Substitutions in a nanobody against a pyridoxamine 5'-phosphate oxidase family protein

The nanobody covered a surface of loops and short helices on its target, a pyridoxamine 5'-phosphate oxidase family protein from Bacillota. One part came from the middle of the chain and another from near the C-terminus. Nothing was measured: all structures and outcomes here were computed.

Target sequence: MNAEKCLQILREIKDVAFATVDESGKPQIRIIDIMLVDSEKLYFCTARGKSFYHQLMKGSNVAITGMNKDYQMIRLNGKAHKLDEQKVWIDRIFKENPSMNNVYPNDSRYVLEAFCIDNGEVEFF

Starting nanobody: QVQLVESGGALVQPGGSLRLSCAASGFTVSNLDARWYRQAPGKEREWVAGMDGEDGETSYEDSVKGRFTISRDDARNTVYLQMNSLKPEDTAVYYCNVDYGRVYWGQGTQVTVSS

Predicted starting complex, target first:
């Protein structure tokens, strides 16, 4: 199974376990929604002031896992980084995920900042 | 009805201190993400400080680190921004926001730092 297909499975699962490493080297984990997948890159967002945001900005190494309804599992290890052109990417994410307008109406969407994962290894189980 | 009201903005001399309040009604701020933003004239709104609702950890824009402190008083249902060692470049309208099913903003409070 190629990388794009594995990332699309993660997008279909949507709410995935997303691990980061904090400043002391301890693993941290939470559920994060995958916002879109394009060109073998996985996109998501978070806000300034969240511990998750600051862990991403401190170090780029991340891991993701998710399981679909058929008990197929994807494991991703990679590097995340904040995107340039933030307004462009946030607007695209909201276009692809219109329900977010209920939570972040109008200009409130720009409290979120967009990140992507590239340069990683993906495994299908 | 859900509402956030900022207060505490004032004219203050350089080196002075202010405490901004963001009082919530219609919901409880405990365990919610809270953030302070500011907007100077002719500039885009910028993030100043935040508190993660899940773990209570705080974070700050580099230019305010060590001078500003975000806090929350659950009994008063209020988020605060303590601002010390104020500088003219801190002059702005300050806004709080809180996530509760959606993002709510206050109307802002003016802080002016001038001789």
């Amino acid at each position: 199974m190629n990388a794009e297909k594995c990332l699309q499975i993660l997008r279909e699962i949507k709410d995935v376990a997303f691990a980061t490493v904090d400043e002391s080297g301890k693993p941290q984990i939470r559920i994060i929604d995958i916002m879109l997948v394009d060109s073998e890159k996985l996109y998501f967002c978070t806000a300034r002031g969240k511990s998750f945001y600051h862990q991403l900005m401190k170090g780029s190494n991340v891991a993701i896992t998710g399981m679909n309804k058929d008990y197929q599992m994807i494991r991703l290890n990679g590097k995340a980084h904040k995107l340039d052109e933030q307004k462009v990417w946030i607007d695209r994410i909201f276009k692809e995920n219109p329900s977010m307008n209920n939570v972040y109406p109008n200009d409130s969407r720009y409290v979120l900042e967009a990140f992507c994962i590239d340069n990683g290894e993906v495994e299908f189980f | 009805q859900v509402q956030l009201v900022e207060s505490g903005g004032a004219l203050v001399q350089p080196g002075g201190s202010l405490r901004l309040s963001c009082a919530a009604s219609g919901f409880t701020v405990s365990n919610l993400d809270a953030r302070w933003y500011r907007q100077a004239p002719g500039k885009e709104r910028e993030w100043v400080a935040g508190m993660d609702g899940e773990d209570g950890e705080t974070s700050y824009e580099d230019s305010v680190k060590g001078r500003f402190t975000i806090s929350r008083d659950d009994a008063r249902n209020t988020v605060y921004l303590q601002m010390n060692s104020l500088k003219p470049e801190d002059t702005a309208v300050y806004y709080c926001n809180v996530d509760y099913g959606r993002v709510y903003w206050g109307q802002g409070t003016q802080v002016t730092v001038s001789s």

Residues are numbered sequentially along each chain, not by an antibody scheme. Substitutions always refer to the binder, and each mutant was compared with the baseline, the best design up to that point.

1. Versus the baseline, the G101M mutant was predicted to be a far weaker binder. The CDR3 glycine had only grazed target N102 and V103, and with methionine the complex could not be modelled reliably. The loop may have needed glycine's flexibility or small size.

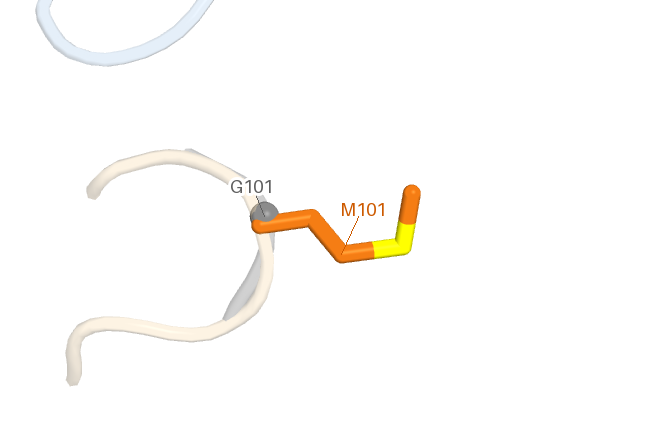
G101M overlaid on the earlier pose, with the old side chain gray and the new one orange; target residues, blue in these close-ups, are too distant to appear. The close-ups each come from a single predicted structure, whose polar contacts are dashed; the discussion ignores those that don't recur across predictions.

2. Predicted affinity after E54A stood far below that of the baseline. The CDR2 glutamate had made only glancing contact with target K50, yet alanine left no dependable pose. A negative charge near that lysine probably mattered even without close contact.

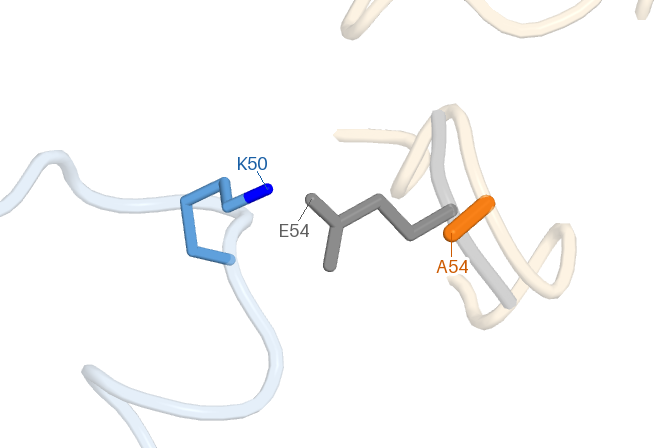
E54A overlaid on the earlier pose, with target K50.

3. The modelled outcome of D52Y was a large loss of binding. This CDR2 aspartate had packed against target K50 and formed a salt bridge with it, while making a main-chain hydrogen bond with target G49 and another to the backbone of target S51. Tyrosine gave no convincing pose, plausibly because a bulky, neutral ring could not replace a compact carboxylate in that network.

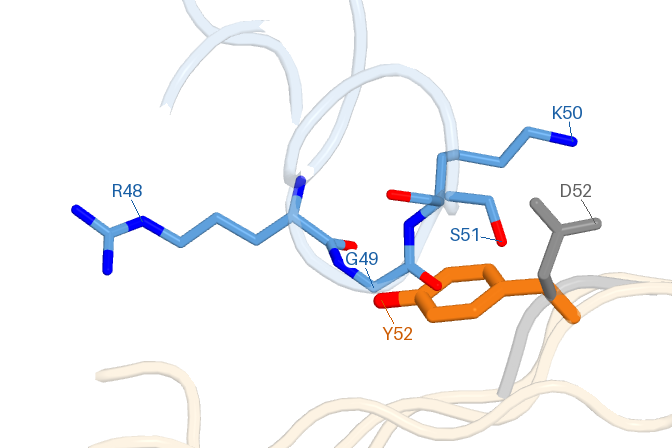
D52Y overlaid on the earlier pose, with target R48, G49, K50 and S51.

4. E54D made the nanobody a better predicted binder. Where glutamate had merely brushed target K50, aspartate formed a salt bridge with it. Being one methylene shorter, it apparently held the same charge in a more useful place. This mutant became the baseline.

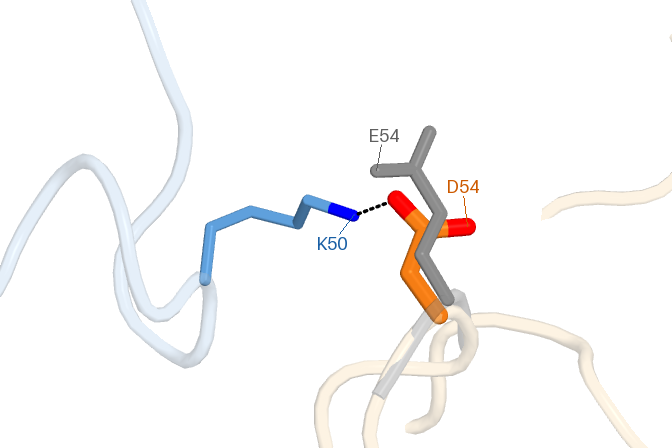
E54D beside target K50.

5. The computed effect of D99L on binding was strongly detrimental. The CDR3 aspartate had lightly touched target Y104, and leucine made only faint contact with target V103 and Y104. The pose shifted: binder D52 and D54 lost their salt bridges to target K50, and D52 lost its main-chain bond to target G49. Those losses probably accounted for the drop, although the contacts did not reveal why the binder moved.

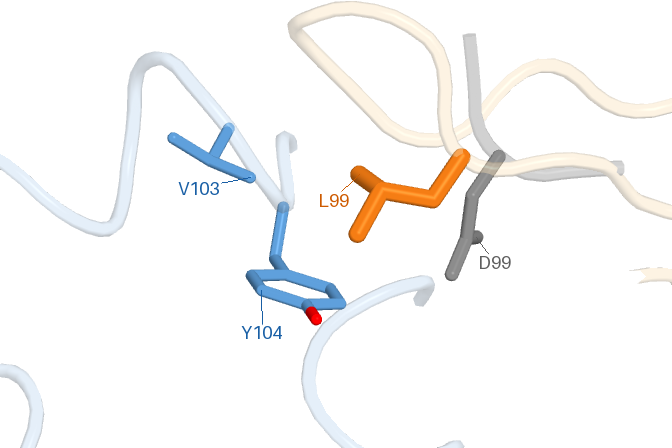
D99L with target V103 and Y104.

6. The V103L mutant was predicted to bind more strongly than the baseline. In CDR3, leucine kept the valine's main-chain hydrogen bond to the target's own V103 and its packing against target Y104, but traded contact with target S108 for target V111. Elsewhere, binder R35 came to rest against target V111, and binder W47 against target H54. The longer side chain seemed to fill this hydrophobic patch better, and it was carried forward alongside D54.

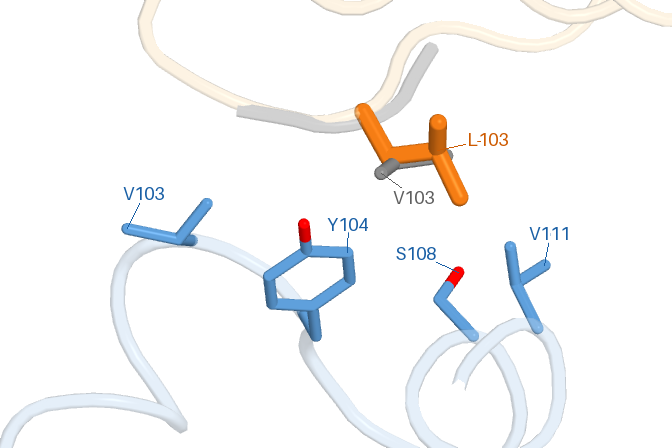
V103L with target V103, Y104, S108 and V111.

7. After G50I, expected affinity fell well below the baseline. The CDR2 glycine had sat just within reach of target G49, and isoleucine yielded no trustworthy pose. There was probably no room for a branched side chain so close to the target's loop.

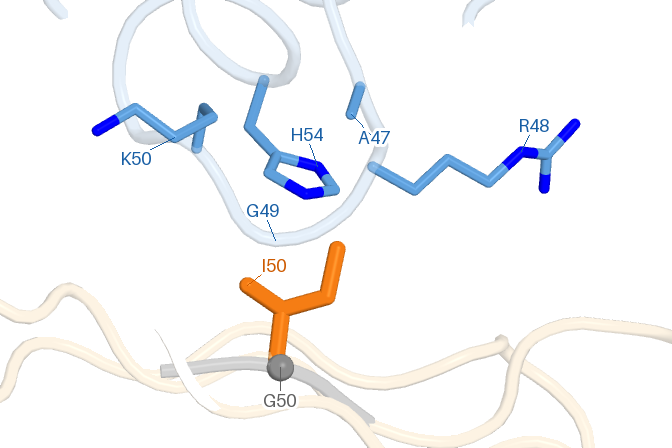
G50I overlaid on the earlier pose, with target A47, R48, G49, K50 and H54.

8. R102K brought essentially no change in modelled binding. The CDR3 arginine had packed against target V103; lysine did so too and also reached target P105. Either long, positive side chain seemed to serve, and the baseline kept its arginine.

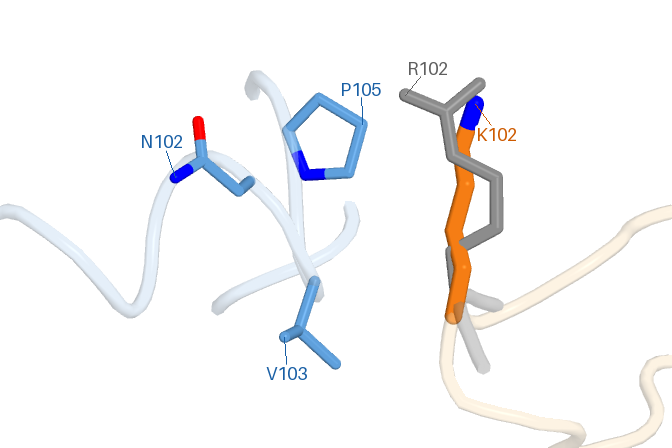
R102K with target N102, V103 and P105.

9. Relative to the baseline, L103E made a much poorer binder in the prediction. Leucine's main-chain bond to target V103 and its packing against target Y104 and V111 were gone. The nanobody adopted a different pose, in which glutamate packed and paired with target K50 and hydrogen-bonded to target Y104. The charge was probably unwelcome in the hydrophobic patch, and the new salt bridge did not compensate.

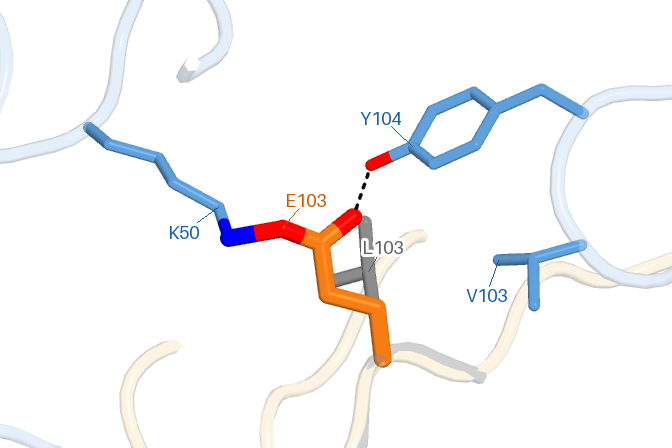
L103E with target K50, V103 and Y104, the old binder overlaid on the new pose.

10. The predicted effect of R102L was severely unfavorable. Arginine had lain against target V103, a contact that might seem to suit leucine, but no reliable pose emerged. Since lysine had been tolerated, length or positive charge probably counted for more than hydrophobicity here.

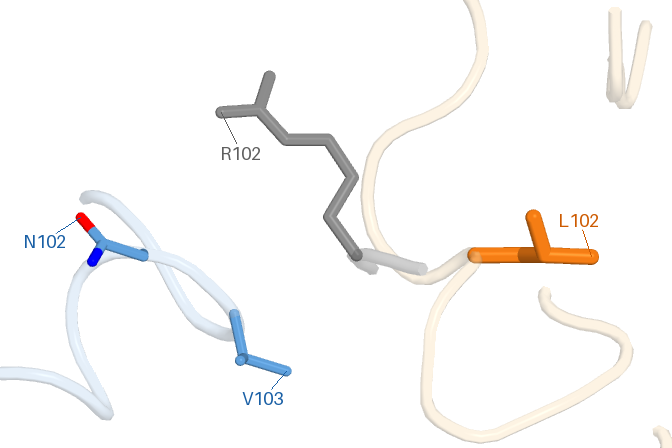
R102L with target N102 and V103.

11. Against the baseline, the D33Y mutant was modelled as a far weaker binder. The CDR1 aspartate had packed against target K50 and formed a salt bridge with it; with tyrosine, the nanobody could not be placed with confidence. As at binder position 52, losing the charge, adding bulk or both may have disrupted the acidic cluster around the lysine.

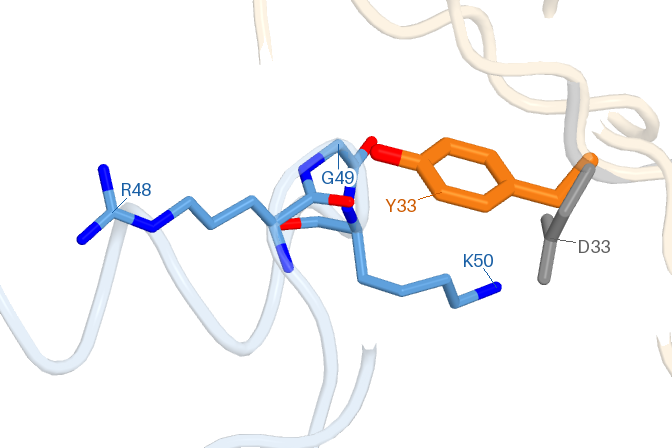
D33Y overlaid on the earlier pose, with target R48, G49 and K50.

12. Computed affinity after S59T stood below that of the baseline. In CDR2, serine and threonine both packed against target H54 and hydrogen-bonded to it, so the contacts did not explain the decline. The extra methyl group may have been a little awkward to accommodate.

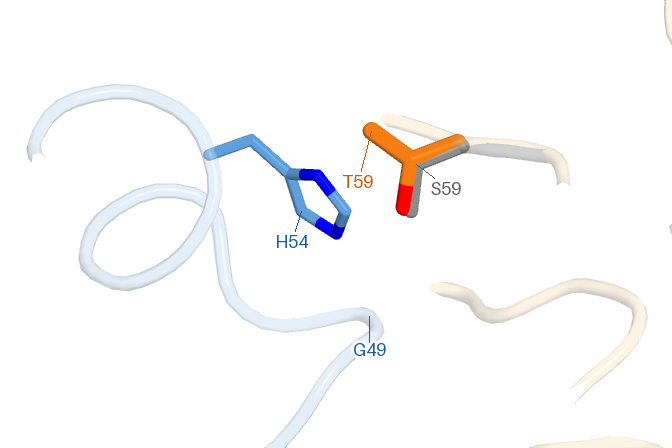
S59T with target G49 and H54.

13. L103A resulted in a large predicted loss of binding. Alanine retained the main-chain bond to target V103 and the contact with target Y104, but did not reach target V111, and binder R35 lost its hold on that valine too. The backbone bond alone was apparently not enough without a sizeable hydrophobic side chain.

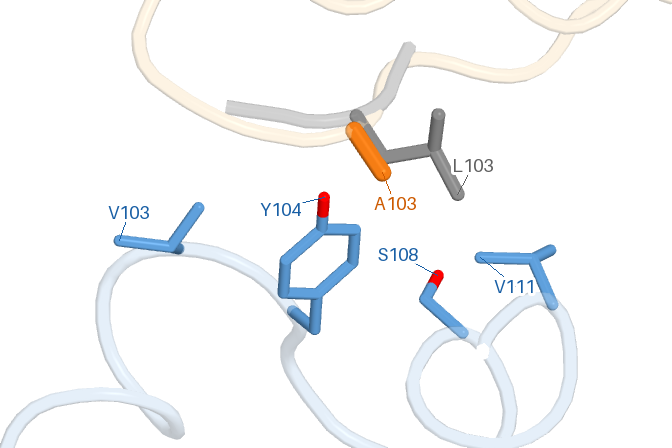
L103A with target V103, Y104, S108 and V111.

14. D54T made the nanobody a much poorer binder in the model. Aspartate's salt bridge to target K50 disappeared, and threonine found no lasting contact. Binder D52 also lost its salt bridge, while the positive binder R35 ended up near the equally positive target K50. Together with E54A, this suggested that the position needed a negative charge.

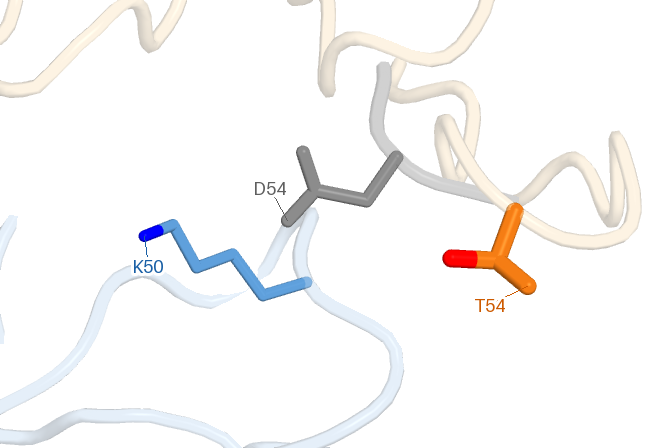
D54T beside target K50.

15. The expected effect of S59E on binding was sharply negative. Like serine, glutamate packed against target H54 and hydrogen-bonded to it, but binder W47 lost its contacts with target G49 and H54. With both threonine and glutamate faring worse, serine's small size may have been what suited this spot.

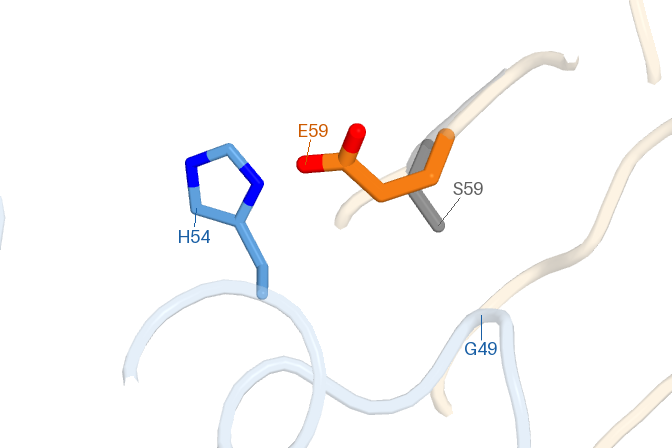
S59E with target G49 and H54.

16. D99L, now made on the baseline carrying L103, gave a stronger predicted binder. Aspartate had scarcely touched target Y104, whereas leucine packed against it, as suits a nonpolar side chain beside an aromatic ring. This time the salt bridges to target K50 survived. Only V103L separated this mutant from mutant 5, so binder L103 may have steadied the pose enough for L99 to help. The substitution was kept.

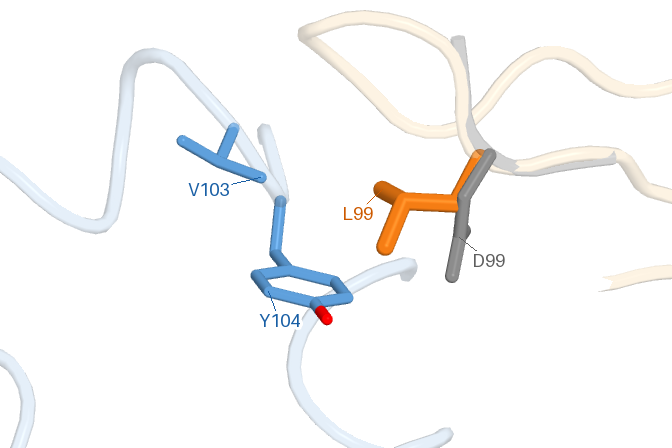
D99L with target V103 and Y104.

17. Predicted affinity after A34L stood about level with the baseline. Neither alanine nor leucine at this CDR1 position made steady contact with the target, which probably explained the indifference. Alanine stayed.

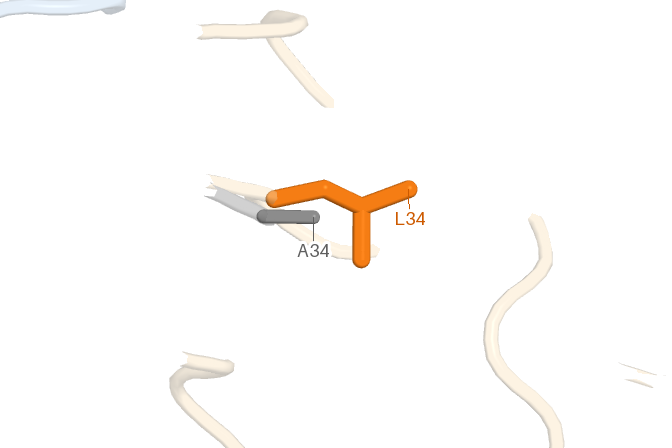
A34L, with no target residue near enough to be drawn.

The best design overall was mutant 16, combining E54D, V103L and D99L. It was predicted to bind far better than the starting nanobody, with a confidently modelled interface.

Final nanobody: QVQLVESGGALVQPGGSLRLSCAASGFTVSNLDARWYRQAPGKEREWVAGMDGDDGETSYEDSVKGRFTISRDDARNTVYLQMNSLKPEDTAVYYCNVLYGRLYWGQGTQVTVSS

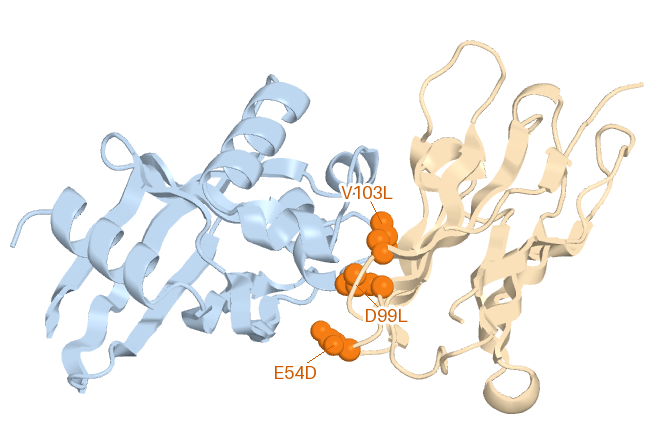
The whole final complex, with the target pale blue, the binder pale orange and the side chains that differ from the start as orange spheres.

The predictions favored a binder that satisfied two chemically different patches. Around target K50, they favored aspartates at binder positions 33, 52 and 54. Nearby, they preferred glycine at binder position 50 and serine at 59, facing target G49 and H54 respectively. On the hydrophobic patch, they favored leucine at binder position 103, spanning target Y104 and V111 while its backbone bonded to target V103, and leucine at 99 once L103 was present. Binder position 102 suited a long, positive side chain, and 101 was better left as glycine.

Binder R35, Y37 and W105 also covered target V111, binder W47 lay across target R48, G49 and H54, binder D55 hydrogen-bonded to target S51, and binder E44 paired with target K87, although none of these positions was varied. The predictions argued against neutralizing the acids around target K50, putting large side chains in place of binder G50 or G101, enlarging binder S59, using leucine at binder position 102, or making binder position 103 small or acidic.